Scientist: The target is a DnaD domain protein from Staphylococcus haemolyticus, possibly just one domain of it. Where is the site?

Colleague: It spans a helical region, a lysine-rich loop and a helix near the C-terminus.

Scientist: The target sequence is: KSKKNYTRKNNSSINSDSDISKIFQLITKEIEMIQSPLKLQELEDEINLIKDNKLEITKVAIKYCKENNKDINYLIKVLKNWNNQGVDTKEKALAKVTPKKKKSNETDDVFATMKEKLGAN

The starting design, a 74-residue minibinder, is: SIQKILNRKMIKRIDEIQDIMDTMIESIASYFKSVLNSEEPYDREIMERLLDIKDKLQDSSDYLSPVKIDLELN

This is the structural model for those sequences.
């Protein structure tokens, strides 16, 4: 009946439905439109396993797929792997797709200084 | 599985190759640091070529990173 008063004290992921909608909009924009209902459901299932930081973590995976010309199947594999590995922050997701070793600030400064000297004269 | 063991070995080999490229980049940076601290003249064309080599090494190292990710997924 229509008399469903709110049950008190229920905590659920706030804005999960909104985040999923934003994620699918991003996937369509950046990768491709998902035409398979099976792939759509599989992708939604993996995204829903991400309890926190769902939008931020998934954005990292989408950006990587776009930059490397990967499809929806690859995105699903990435999210499955990350869920199995406990990737639950943006920082952990970035560590998965970022080149392992970065030059030090000192090294970058040396290259920038030499490049400036060569370009100025 | 045997395939996963082989993939992990290949990832380790790619890590080693990237480390070598990073060391070469650091060697070029060390040389540039010596040149910048020195009052002696240097050949501008040689410095420009070394900058270009450094960029190519960085690009090559970065190019290998997606291969490691592919191996982790399989």

Colleague: Every structure and outcome here is computed, with effects judged by comparing predicted interfaces rather than by measurement.

Scientist: Each variant mutates the binder and is compared with the running best, initially the starting design. What do Q58N and S65D do together in helix 2?

Colleague: The variant outperforms the start in silico and becomes the running best. Q58 only grazes the target's K103, and N58 has no lasting contact. D65 rests against the target's P99, which serine hardly reaches, while the binder's K33 loses touch with the target's V110. An acid may suit the lysine-rich loop, but neither mutation can be credited alone.

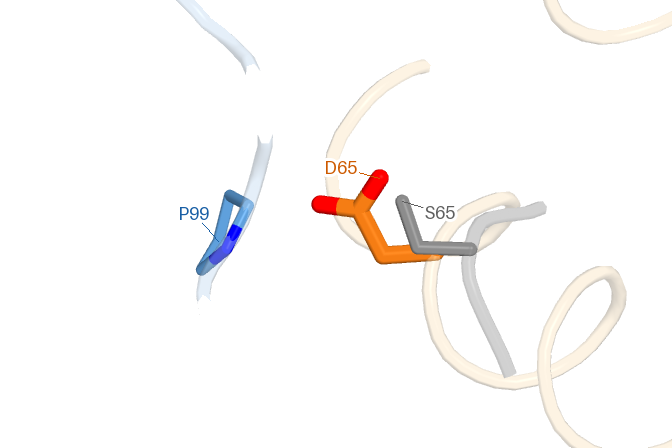
S65D beside the target's P99, with the old side chain gray, the new one orange and target residues blue. In every panel, a dashed line is a polar contact in that particular model; the text goes by what most predictions agree on, which may be fewer bonds.

Scientist: What about I69F, further along helix 2?

Colleague: It outperforms the running best in silico and is carried forward. Isoleucine touches the target's Y64 and V97. Phenylalanine keeps those and adds Y74, V78, W82 and K96. The larger ring probably fills an aromatic, hydrophobic pocket that isoleucine leaves partly empty.

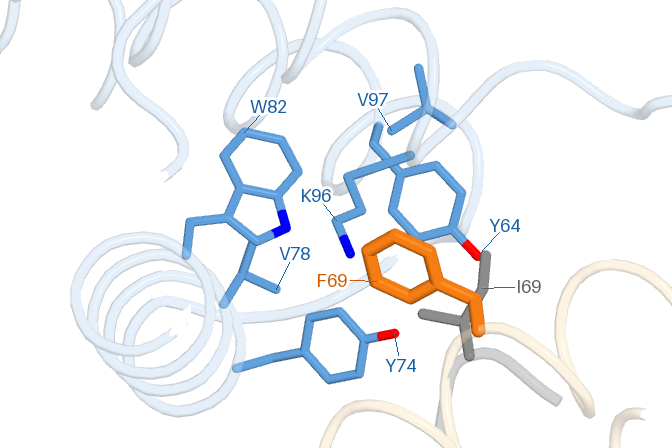
I69F among the target's Y64, Y74, V78, W82, K96 and V97.

Scientist: And K33V in helix 1?

Colleague: It ties in silico, so lysine stays. A salt bridge to the target's E106 gives way to nonpolar contact with its V110. The two may be worth about the same, or neither may matter much.

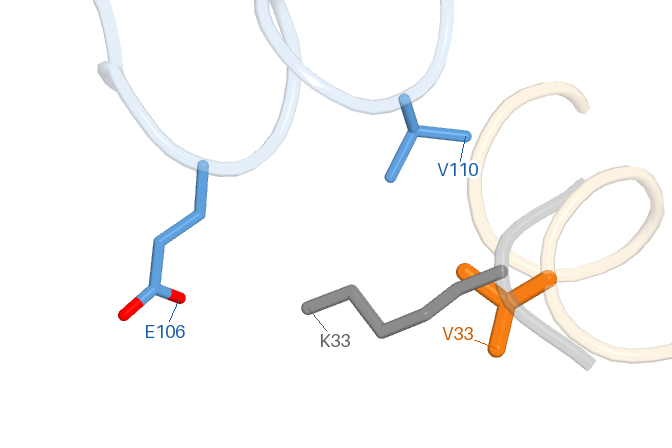
K33V near the target's E106 and V110.

Scientist: How does L36I fare, a turn further on?

Colleague: It is level with the running best in silico and isn't kept. Both isomers lie against the target's T113, M114 and K117, so this surface seems to accept either branching pattern. Elsewhere, the binder's F69 loses contact with the target's V97.

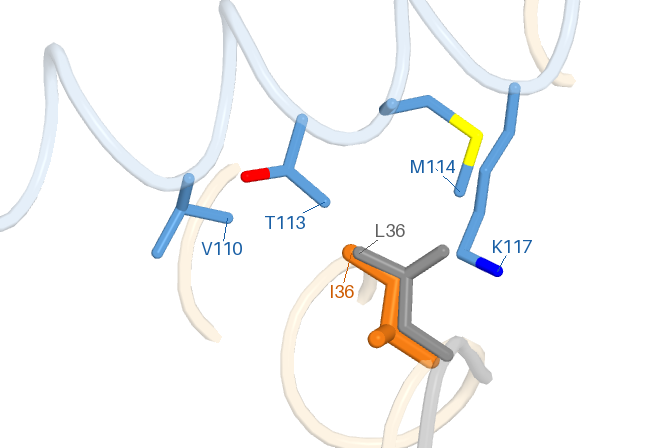
L36I beside the target's V110, T113, M114 and K117.

Scientist: What happens with A29E and D62Y, one in each helix?

Colleague: The pair makes no clear difference in silico and is dropped. Alanine touches the target's T107 and F111, while glutamate touches V110 and F111. Tyrosine loses D62's faint contact with the target's K101 and K103. The binder's Q18 gains contact with the target's K100, and its D22 forms a salt bridge to K101, so added contacts need not bring improvement.

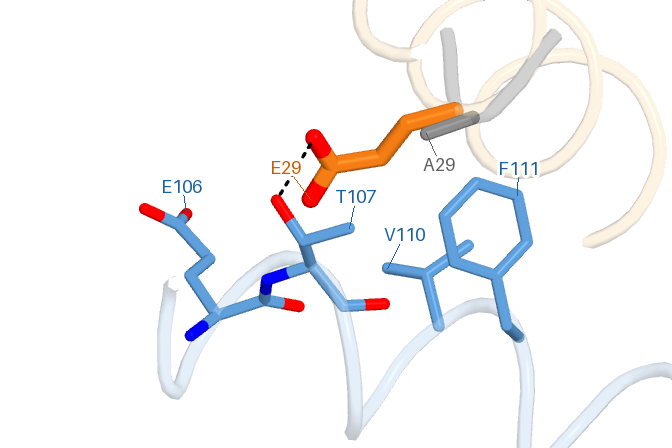
A29E near the target's E106, T107, V110 and F111.

Scientist: And F32M in helix 1 with E72D in helix 2?

Colleague: This variant outperforms the running best in silico and replaces it. Methionine meets the target's F111 and M114, as phenylalanine does. Aspartate preserves glutamate's backbone hydrogen bond to the target's N81, hydrogen bond to Q85 and salt bridge to K96. Elsewhere, the binder's Q18 touches the target's K100, and its D65 hydrogen-bonds to that lysine's backbone. The binder may sit more snugly, but the mutations' own contacts don't explain the gain or show which is responsible.

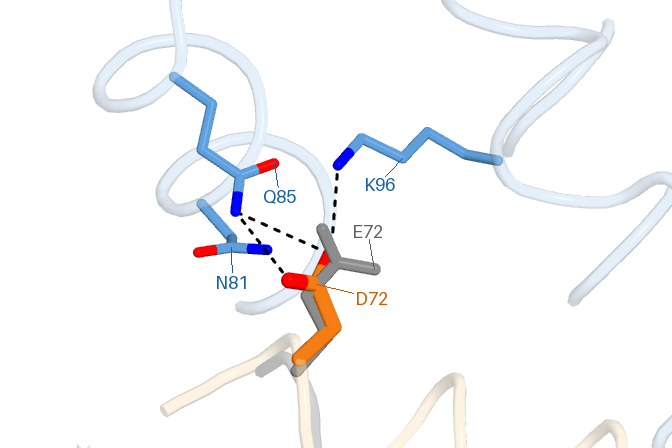
E72D with the target's N81, Q85 and K96.

Scientist: What does K54Y do in helix 2?

Colleague: It underperforms in silico, so lysine stays. Both side chains lie against the target's F111, and the binder's D55 even gains a salt bridge to the target's K115. The contacts don't account for the loss, though giving up a flexible, polar side chain might.

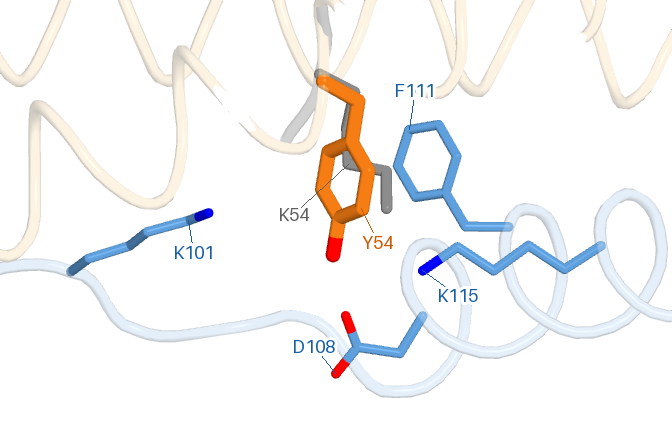
K54Y near the target's K101, D108, F111 and K115.

Scientist: And E45D, early in that helix?

Colleague: Performance is essentially unchanged in silico, and the running best stands. Neither acid has a persistent target contact, so shortening the side chain presumably matters little.

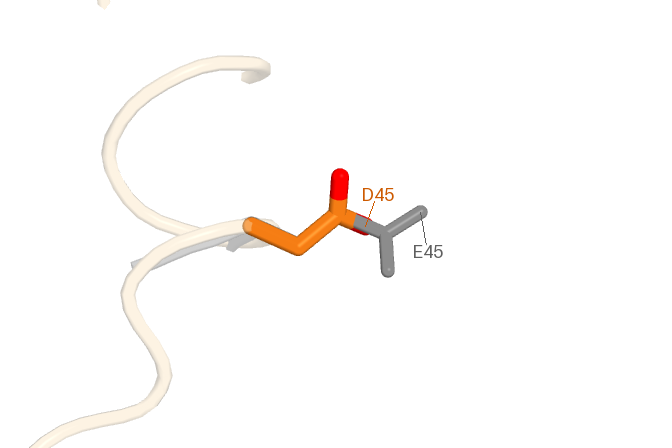
E45D, with no target residue close enough to be drawn.

Scientist: How about S27D in helix 1 with R44P in helix 2?

Colleague: They match the running best in silico and aren't adopted. Position 27 stays clear of the target either way. R44 touches the target's L118 and hydrogen-bonds to its backbone, while proline only brushes it. That bond looks dispensable, and proline is often tolerated near the start of a helix.

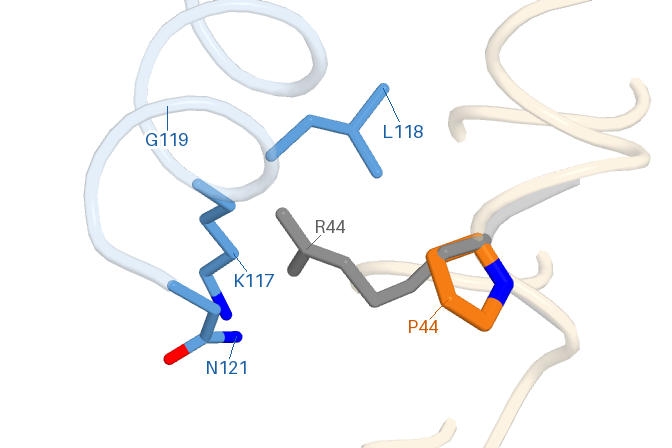
R44P near the target's K117, L118, G119 and N121.

Scientist: What comes of D65Q with D70I, both in helix 2?

Colleague: The variant underperforms by a wide margin in silico and is discarded. In the running best, D65 contacts the target's P99 and the backbone of K100, and D70 hydrogen-bonds to the target's Y74. The variant can't be placed reliably, so its contacts are unknown. Removing two acids facing a lysine-rich target may be costly, but their effects can't be separated.

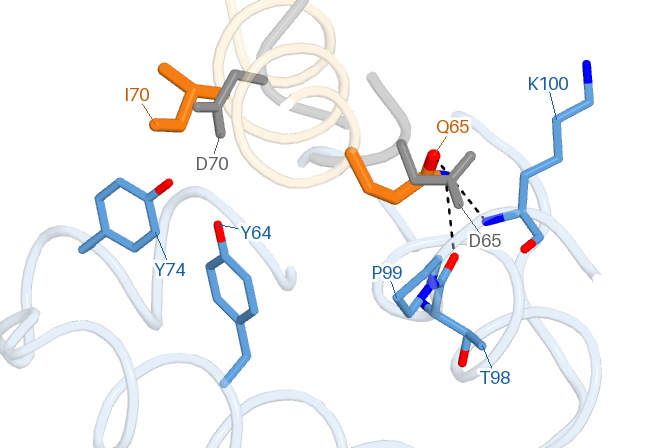
D65Q and D70I near the target's Y64, Y74, T98, P99 and K100.

Scientist: And L73Y, near the end of helix 2?

Colleague: In silico it underperforms heavily, so leucine stays. Leucine nestles among the target's Y74, K77, V78 and N81. Tyrosine keeps only Y74 and K77, and the binder's F69 loses the target's W82. The ring probably fits this space poorly and disturbs the neighbouring pocket.

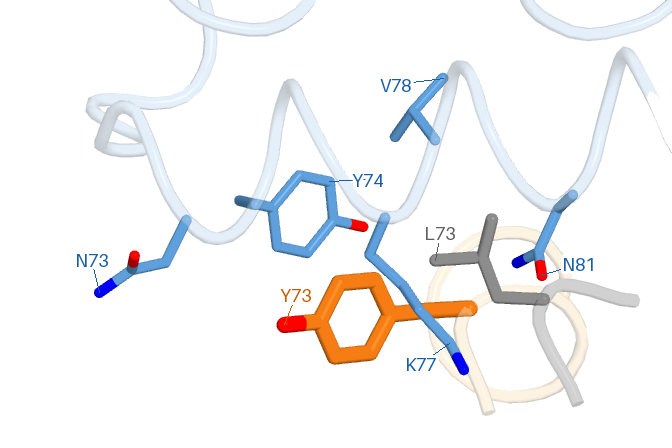
L73Y beside the target's N73, Y74, K77, V78 and N81.

Scientist: What about I28M in helix 1 with D65W?

Colleague: Together they underperform in silico and are left out. Position 28 keeps its contact with the target's F111. Tryptophan spreads over the target's V97, T98 and P99 but lacks aspartate's bond to the K100 backbone. The binder's Q18 and D19 also lose K100, including D19's salt bridge. A looser hold on the loop is a plausible cause, though I28M may contribute.

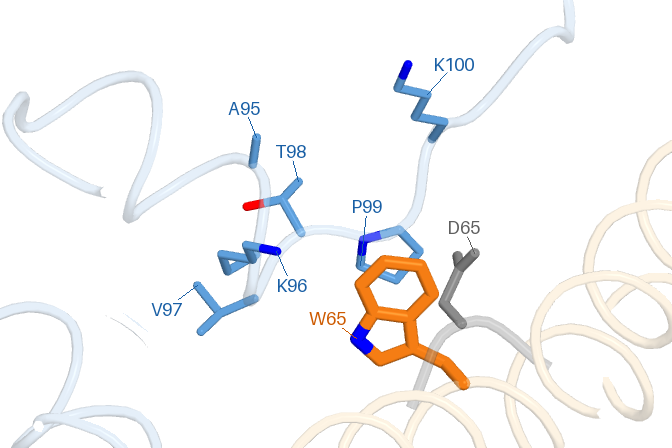
D65W along the target's loop region, from A95 to K100.

Scientist: How does R44V do?

Colleague: It draws with the running best in silico and isn't retained. Valine still touches the target's L118 but makes no bond to its backbone. As with proline, arginine's hydrogen bond appears expendable.

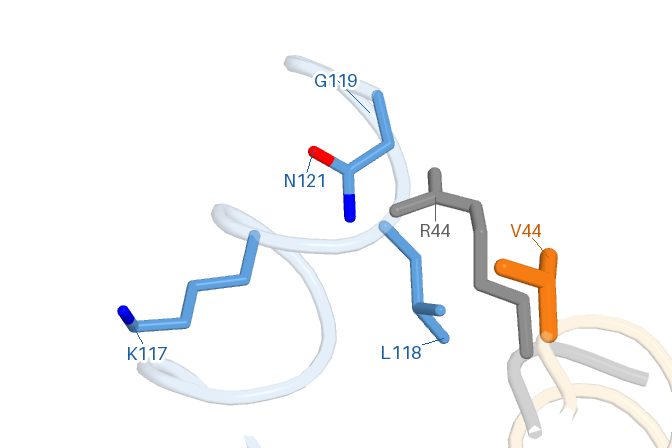
R44V near the target's K117, L118, G119 and N121.

Scientist: And L51F with P66Y, both in helix 2?

Colleague: The running best stays, because this pair underperforms in silico. Phenylalanine keeps leucine's contacts with the target's F111 and K115, and tyrosine leans on the target's Y64 and N68, which proline just skims. The binder's R44 gains a bond to the target's K117 backbone, while its Y42 loses the target's M114. Extra bulk may shift the fit, but the contacts don't single out either mutation.

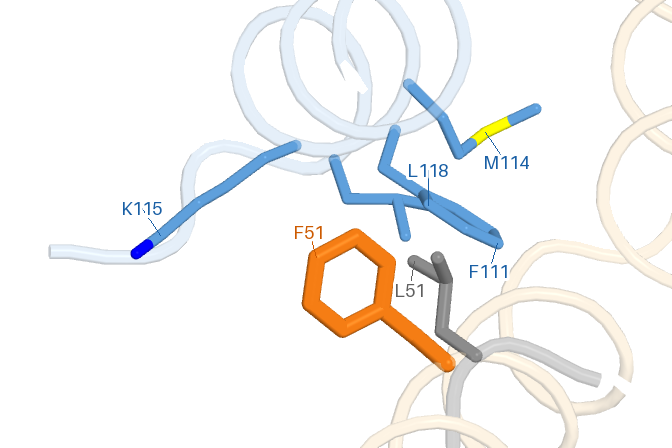
L51F beside the target's F111, M114, K115 and L118.

Scientist: What do I28P and E48D, in helix 2, do?

Colleague: They underperform sharply in silico and are rejected. Position 28 loses the target's F111, position 48 loses its L118, and the binder shifts position. The binder's Q18 and D19 also part from the target's K100, and its Y42 from M114. A proline within helix 1 probably distorts it, though the shorter acid could also hurt.

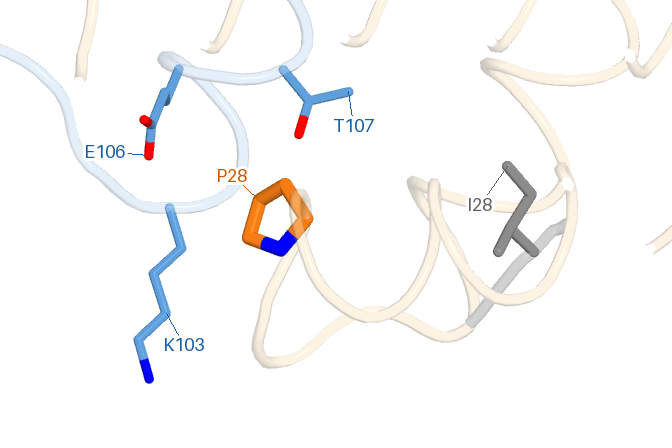
I28P near the target's K103, E106 and T107, with the old binder laid onto the new pose.

Scientist: And D22N in helix 1 with K54Q?

Colleague: The result is on a par in silico, so neither is kept. D22 grazes the target's K101, and asparagine grazes K102 as well. Glutamine maintains lysine's contact with the target's F111. The binder's R44 gains a bond to the target's N121 backbone, while its Q18 and D65 lose their K100 contacts. Position 54 may not need a charge, and that bond from D65 seems not to be essential.

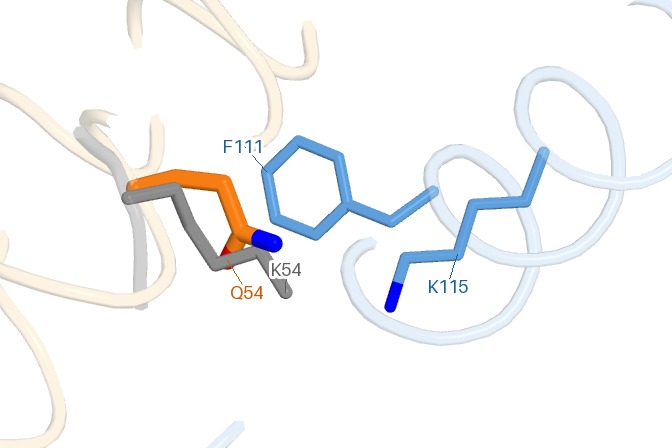
K54Q beside the target's F111 and K115.

Scientist: What about E48N with L73K?

Colleague: That variant underperforms severely in silico and is set aside. No trustworthy placement emerges, so what replaces E48's contact with the target's L118, or L73's with Y74, K77, V78 and N81, is unknown. A positive charge in a partly hydrophobic spot beside the target's K77 is a likely problem, but E48N may share the blame.

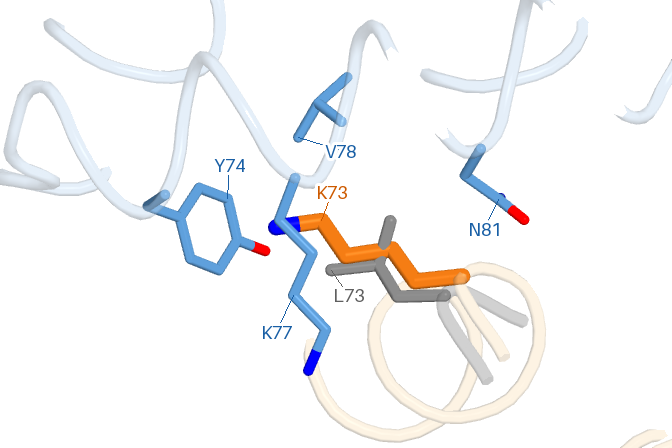
L73K near the target's Y74, K77, V78 and N81, with the variant laid onto the earlier design's pose.

Scientist: And L36M with L73S?

Colleague: In silico they greatly underperform the running best, which stays. Methionine retains the target's T113, M114 and K117, whereas serine scarcely reaches Y74, K77, V78 and N81, the residues leucine sits among. Lost packing at 73 is the likelier cause, although the pair doesn't isolate it.

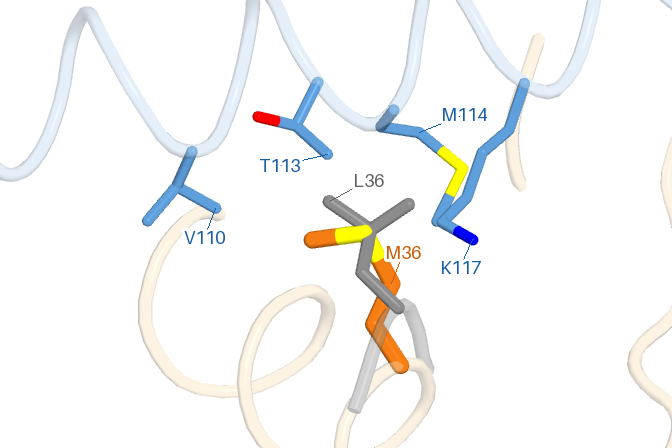
L36M beside the target's V110, T113, M114 and K117.

Scientist: What does K54M do?

Colleague: It underperforms in silico and isn't adopted. Methionine touches the target's F111 just as lysine does, so contacts offer no explanation. With tyrosine also losing ground and glutamine tolerated alongside D22N, this position may prefer a flexible side chain with a polar tip.

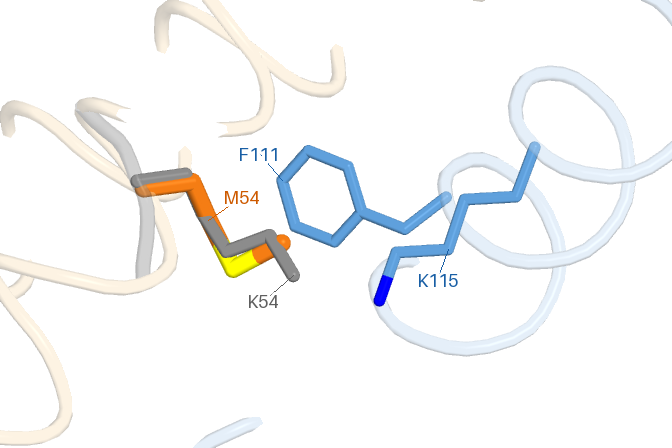
K54M beside the target's F111 and K115.

Scientist: Which design is best overall?

Colleague: The one carrying F32M, Q58N, S65D, I69F and E72D. It far outperforms the start in silico, and its interface is predicted with confidence, though real binding is unknown.

Its sequence is: SIQKILNRKMIKRIDEIQDIMDTMIESIASYMKSVLNSEEPYDREIMERLLDIKDKLNDSSDYLDPVKFDLDLN

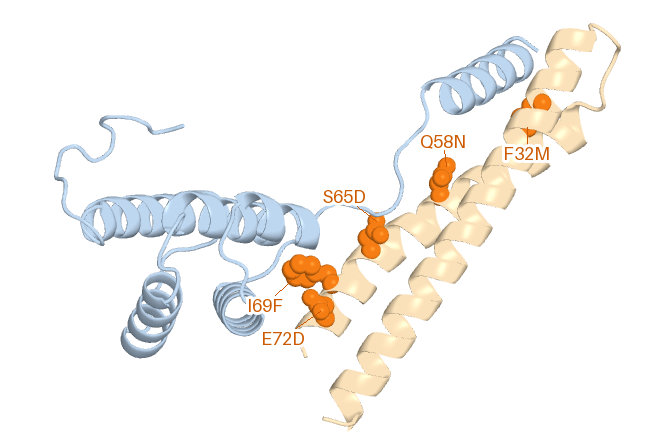
The whole final complex, with the target pale blue, the binder pale orange and side chains that differ from the start as orange spheres.

Scientist: So what does this target want from a binder?

Colleague: The predictions favor phenylalanine at binder position 69, in the target pocket lined by Y64, Y74, V78 and W82, and leucine at 73 beside it. Those have the clearest support from single mutations. Aspartates at binder positions 65, 70 and 72 supply polar contacts to the target's K100 backbone, Y74, Q85 and K96, though none is varied alone.

Along the target's C-terminal helix, the favored design covers F111, M114 and L118 with the binder's nonpolar I25, I28, A29, M32, L36, M47 and L51, joined by Y42, E48 and a flexible, polar residue at 54. Binder positions 33, 44 and 45 tolerate the changes tried.

The predictions argue against tyrosine at 73 and tyrosine or methionine at 54. Less certainly, since these come in pairs, they disfavor lysine or serine at 73, proline at 28, shortening E48, added bulk at 51 and 66, and replacing the acids at 65 and 70.